# A nanobody against a Pseudomonas LuxR family regulator

The target is a LuxR family transcriptional regulator from Pseudomonas, possibly a single domain of it. Its site is a largely hydrophobic helical surface, including leucines, valines and a histidine, bordered by loops.

Target sequence: MALAARLTGREVTVARLVAQGLSSKRIARELGISDLTVRKHRENVLRKLELCDTAHVAVCWPLIARVLQSDAAADPTIF

Starting nanobody: QVQLQESGGGLVQPGGSLRLSCAASGLIPGFRVMSWYRQAPGKERELVATTIGGGVLIQYADSVKGRFTISRDNAKNTVSLQMNSLKPEDTAVYYCNLIQLRGYRLENYWGQGTQVTVSS

Numbering runs sequentially along each chain, without an antibody scheme. Every structure and binding effect here is computed, not measured. Each round is compared with the baseline, the best design so far.

## 1. Position 103

Does p.Gly103Thr gain or lose predicted affinity? It loses affinity in the model, so the baseline stands.

This CDR3 residue keeps its backbone hydrogen bond to target His56, and binder Gln59 gains contact with target Ser70. Neither explains the loss; perhaps the loop needs glycine's flexibility.

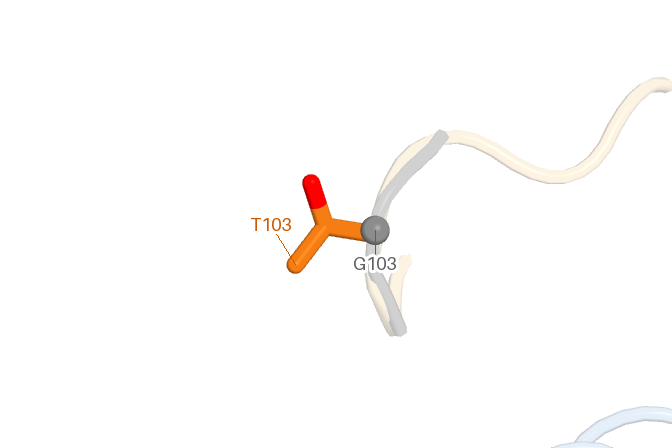
Close-up of p.Gly103Thr, with the old residue gray and the new orange; target residues, blue elsewhere, are too distant to appear. Here and below, any dashes link polar atoms that lie close in one sampled model; the text goes by what most predictions agree on, which may be fewer bonds.

## 2. Positions 30, 57, 99 and 101

Can p.Gly30Val, p.Leu57Ile, p.Ile99Val and p.Leu101Trp together be regarded as beneficial? No, they are predicted to be highly detrimental.

No reliable pose emerges. In the baseline, CDR1 Gly30 and CDR2 Leu57 only graze the target, while CDR3 Ile99 rests on target Leu63, and Leu101 on target His56 and Cys60. Tryptophan might crowd that spot, but no mutation is isolated.

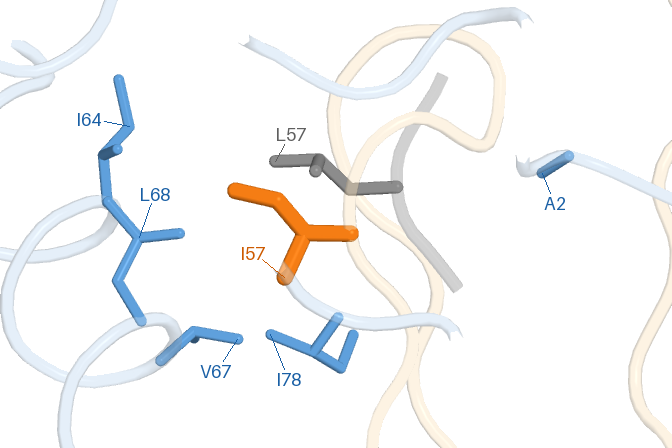
p.Leu57Ile with target Ile64, Val67 and Leu68.

## 3. Positions 52, 55, 57 and 106

Would p.Ile52Tyr, p.Gly55Phe, p.Leu57Asp and p.Leu106Asp improve on the baseline? No, the prediction is a large step backward.

The model cannot place this variant confidently. CDR2 Ile52 and Leu57 lie by target Val67, Gly55 has no steady partner, and CDR3 Leu106 covers target Val59 and Leu63. Aspartates suit such oily surroundings poorly, though the added rings may also contribute.

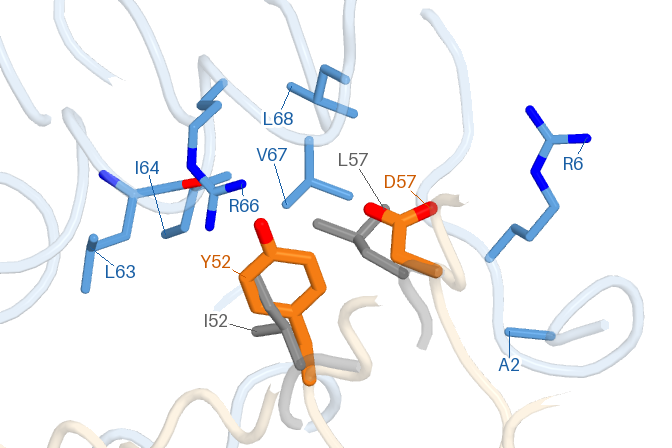
p.Ile52Tyr and p.Leu57Asp laid onto the earlier pose, with target Ile64, Val67 and Leu68.

## 4. Position 99

Tell me, does p.Ile99Tyr raise or lower predicted affinity? It raises it, and becomes the baseline.

Like isoleucine, this CDR3 tyrosine lies against target Leu63. Binder Thr50, Tyr104 and Leu106 gain contacts with target Val67, Val59 and Cys60 respectively, while binder Val56 leaves target Leu7. The ring may seat the nanobody better on the helices.

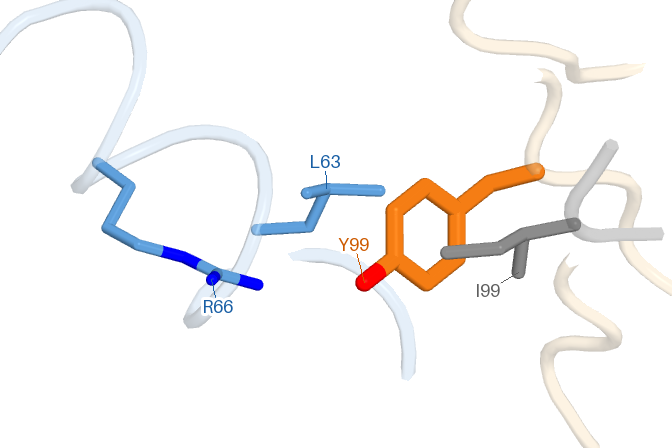
p.Ile99Tyr with target Leu63 and Arg66.

## 5. Position 57

Can p.Leu57Ile alone be considered beneficial? Yes, it is predicted to help, and it carries forward.

In the current pose, either side chain at this CDR2 position nestles against target Leu7 and Leu68. Unchanged contacts leave the gain unexplained, although isoleucine's shape may fit better. A mutation from round 2's losing combination thus helps alone on this newer baseline.

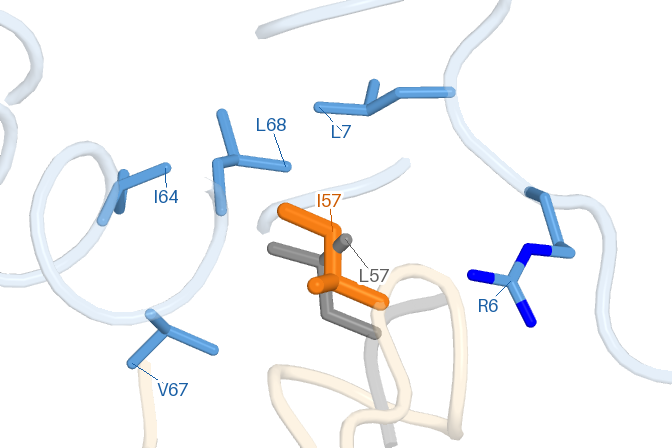
p.Leu57Ile with target Leu7, Val67 and Leu68.

## 6. Positions 50, 52, 99 and 104

Are p.Thr50Asp, p.Ile52Met, p.Tyr99Asn and p.Tyr104Ser an improvement on the baseline? Yes, a predicted improvement, and all four are kept.

In CDR2, Asp50 retains contact with target Val67 and adds a salt bridge to target Arg66. Flexible Met52 reaches beyond target Ile64 and Val67 to Leu49 and Leu68. In CDR3, Asn99 stays on target Leu63, while Ser104 trades tyrosine's broad packing and hydrogen bond to target Asp53 for a hydrogen bond to His56.

The pose shifts: framework Tyr37 now hydrogen-bonds to target Arg66, and binder Val56 and Ile57 lose their hold on target Leu7. This round alone cannot apportion the credit.

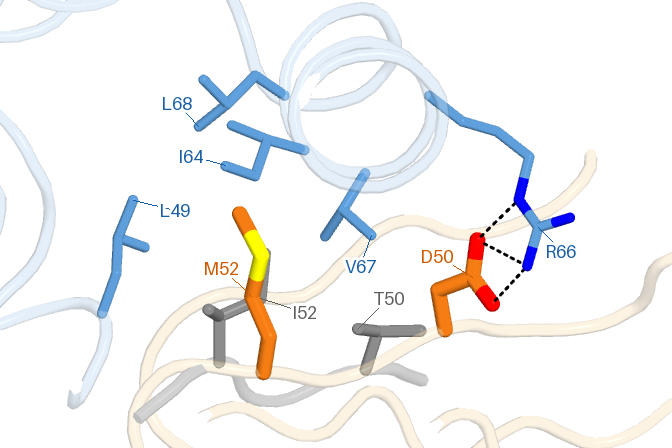
p.Ile52Met and p.Thr50Asp with target Leu49, Ile64, Arg66, Val67 and Leu68.

## 7. Position 106

Does p.Leu106Phe gain or lose predicted affinity? It loses heavily.

CDR3 Leu106 fits against target Val59, Cys60 and Leu63, whereas phenylalanine yields no dependable pose. Both are hydrophobic, so the ring's size or rigidity is the likely difficulty.

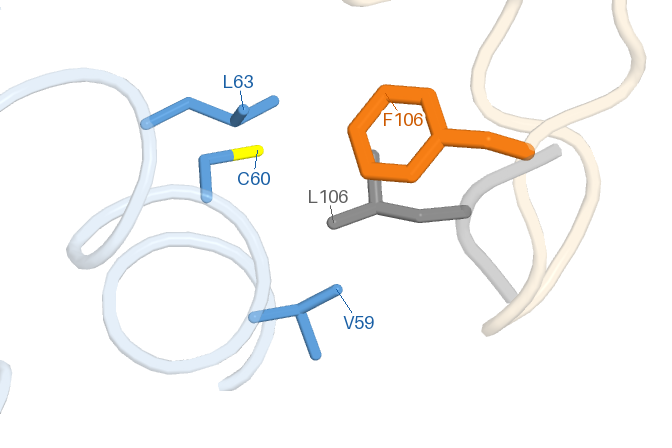
p.Leu106Phe with target Val59, Cys60 and Leu63.

## 8. Position 31

Can p.Phe31Arg be regarded as helpful? No, it is predicted to be severely detrimental.

CDR1 Phe31 sits among target Leu49, Leu51, Cys60, Leu63 and Ile64, and its backbone hydrogen-bonds to that of target Glu50. With arginine, no credible pose remains, probably because this hydrophobic pocket cannot accommodate a charge.

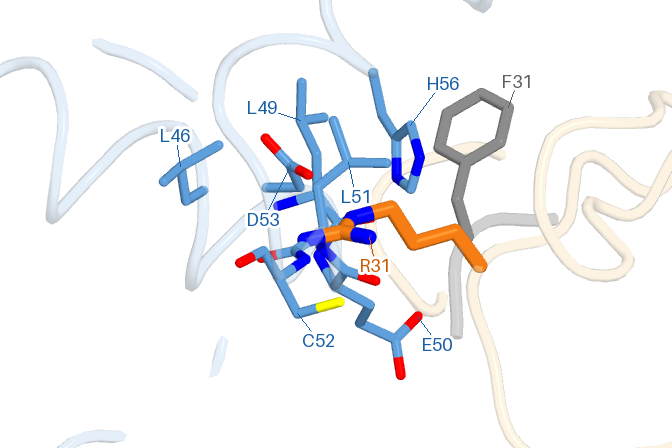
p.Phe31Arg laid onto the earlier pose, with target Leu49, Glu50 and Leu51.

## 9. Positions 30, 50, 52 and 104

Would p.Gly30Ser, p.Asp50Thr, p.Met52Ile and p.Ser104Gly improve on the baseline? No, the model predicts a major setback.

Binder Thr50 loses the salt bridge to target Arg66, Ile52 no longer reaches target Leu49 or Leu68, and Gly104 gives up the hydrogen bond to target His56. Ser30, like glycine, only brushes target Glu50. The pose shifts and recovers contacts with target Leu7, apparently without compensating.

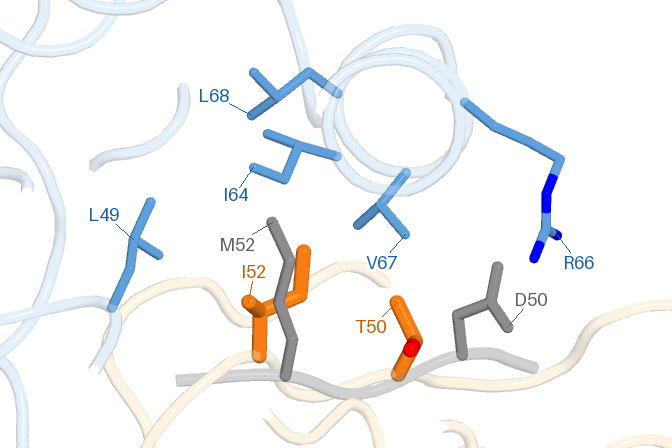
p.Met52Ile and p.Asp50Thr with target Leu49, Arg66, Val67 and Leu68.

## 10. Position 50

Does p.Asp50Thr by itself raise or lower predicted affinity? It lowers it sharply.

Threonine still touches target Val67, but the salt bridge to target Arg66 disappears. So do framework Leu47's packing on that arginine and CDR2 Gln59's hydrogen bond to its backbone. This isolates Asp50's value in the baseline and suggests that its charge organizes several neighboring contacts.

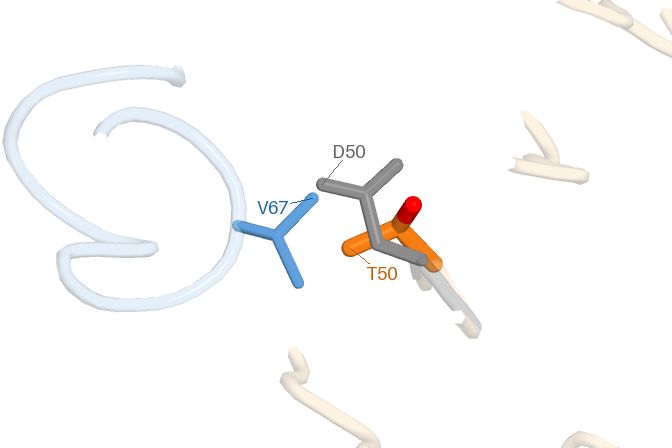
p.Asp50Thr with target Val67, the old binder laid onto the new pose.

## 11. Position 31

Can p.Phe31Val be considered beneficial? No, it is predicted to do great harm.

The model finds no convincing pose. Valine is hydrophobic, but presumably too short to span the pocket between target Leu49 and Leu63 as the CDR1 ring does.

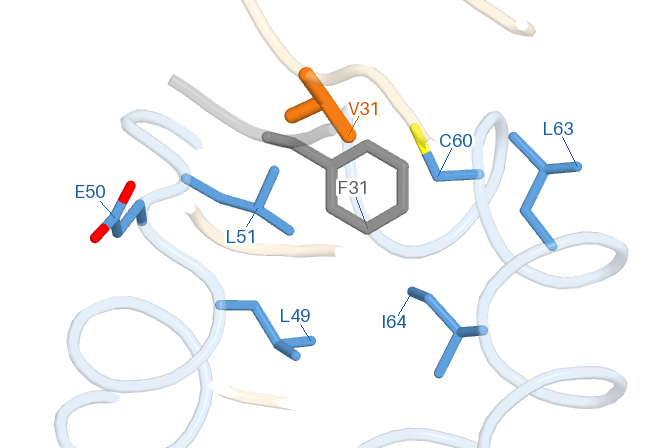
p.Phe31Val with target Leu49, Leu51, Cys60, Leu63 and Ile64.

## 12. Positions 50, 54, 101 and 103

Are p.Asp50Glu, p.Gly54Pro, p.Leu101Tyr and p.Gly103Ser an advance on the baseline? No, they are predicted to be far worse.

The pose becomes uncertain. Glutamate lengthens the binder's acid facing target Arg66, and tyrosine adds bulk by target His56 and Cys60. Binder Gly54 and Gly103 make backbone hydrogen bonds to target Glu50 and His56 respectively, and replacing them restricts their loops. Any of these could be responsible.

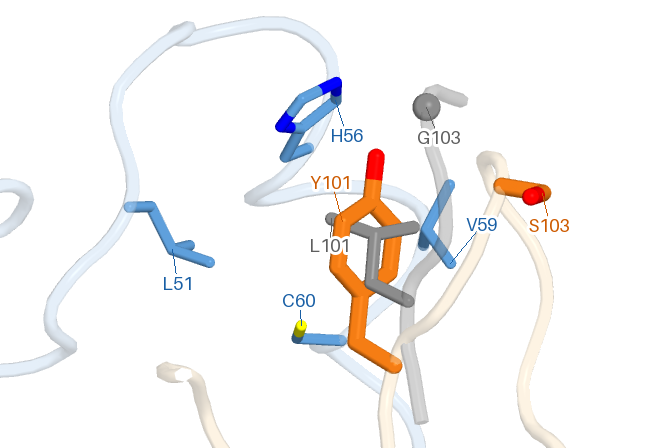
p.Leu101Tyr and p.Gly103Ser with target His56, Val59 and Cys60.

## 13. Position 33

Tell me, does p.Val33Phe gain or lose predicted affinity? It loses some.

Both CDR1 side chains contact target Leu63 and Val67. However, binder Phe31 parts from target Leu49, and binder Gln59 loses its hydrogen bond to target Arg66. The larger ring seems to displace better contacts.

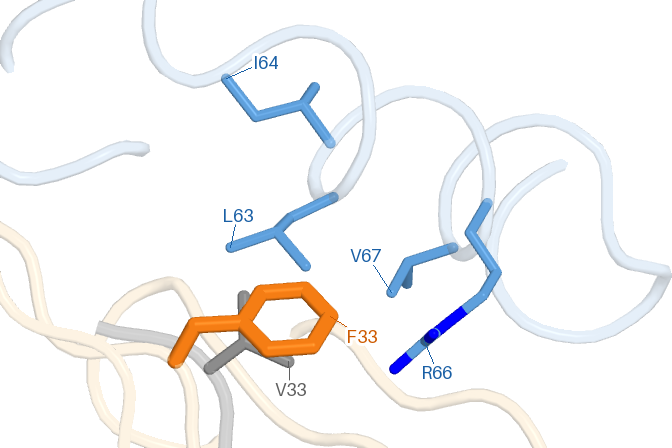
p.Val33Phe with target Leu63, Ile64, Arg66 and Val67.

## 14. Positions 31, 50, 57 and 104

Can p.Phe31Leu, p.Asp50Thr, p.Ile57Leu and p.Ser104Gly be regarded as beneficial? No, they are predicted to be strongly detrimental.

No trustworthy pose results. The binder surrenders its pocket-filling ring and the side chains that engage target Arg66 and His56; Ile57 by now only skims the target. Since p.Asp50Thr is costly alone, we cannot judge Leu31 separately.

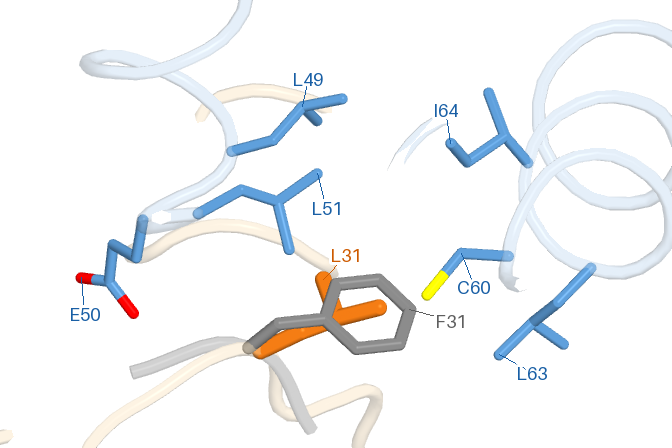
p.Phe31Leu with target Leu49, Leu51, Cys60, Leu63 and Ile64.

## 15. Position 99

Would p.Asn99Val improve on the baseline? No, it is a predicted step backward.

Both CDR3 residues lean on target Leu63, so contacts offer no explanation. Isoleucine earlier lost to tyrosine here, hinting that branching next to the backbone suits this position poorly.

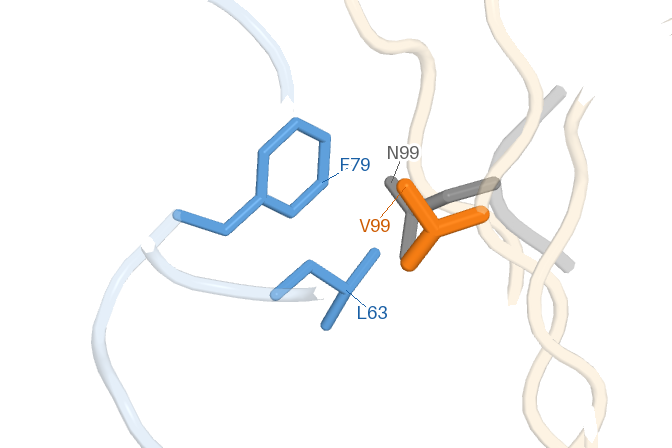
p.Asn99Val with target Leu63 and Phe79.

## 16. Positions 31, 53, 54 and 56

Do p.Phe31His, p.Gly53Ile, p.Gly54Leu and p.Val56Ile raise or lower predicted affinity? They lower it greatly.

The model settles on no firm pose. Histidine brings polarity to Phe31's pocket, while CDR2 gains bulk at two glycines near target Glu50 and at Val56, which rests on target Ala4, Ala5 and Arg6. These effects cannot be separated.

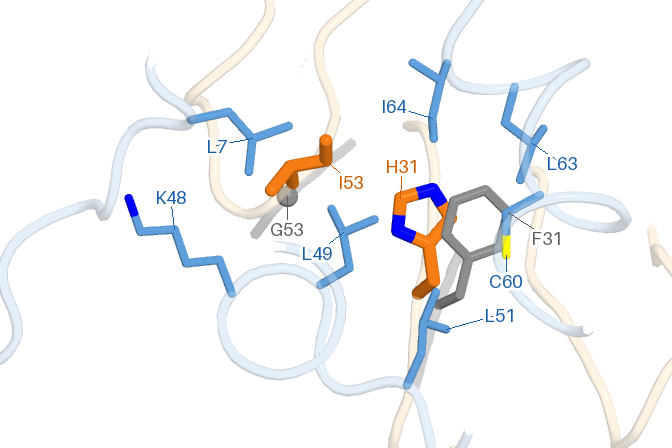
p.Phe31His and p.Gly53Ile with target Lys48, Leu49, Leu51 and Ile64.

## What this target wants

The best design comes from round 6, carrying p.Thr50Asp, p.Ile52Met, p.Leu57Ile, p.Ile99Asn and p.Tyr104Ser relative to the start. It is predicted to be far better than the starting nanobody, with a confidently modelled interface.

Final nanobody: QVQLQESGGGLVQPGGSLRLSCAASGLIPGFRVMSWYRQAPGKERELVADTMGGGVIIQYADSVKGRFTISRDNAKNTVSLQMNSLKPEDTAVYYCNLNQLRGSRLENYWGQGTQVTVSS

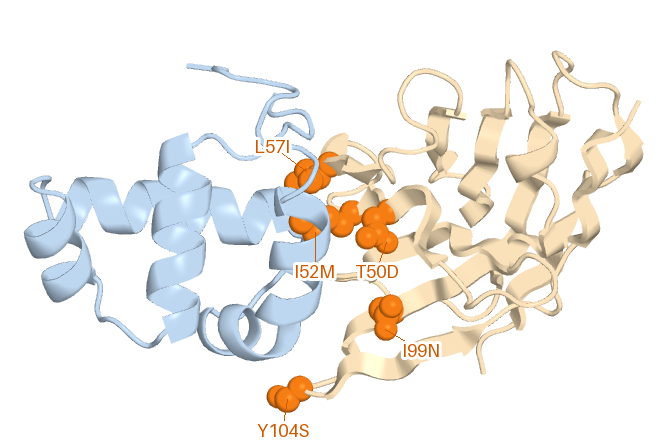
The whole final complex, with the target pale blue, the binder pale orange and side chains differing from the start as orange spheres.

The predictions favor a binder with phenylalanine at 31 filling the target's hydrophobic pocket, and aspartate at 50 pairing with target Arg66, supported by binder Tyr37, Leu47 and Gln59. Around these, they favor the binder's compact Val33 and aliphatic Leu106 against target Leu63, Ile57 in CDR2, and Gly103 with its backbone bond to target His56. Binder Met52 and Leu101 add hydrophobic packing and Gly54 and Ser104 add hydrogen bonds, though none is tested alone.

The predictions argue against a charged or small side chain at binder position 31, losing the acid at 50, aromatic bulk at 33 or 106, and branching next to the backbone at 99 or 103.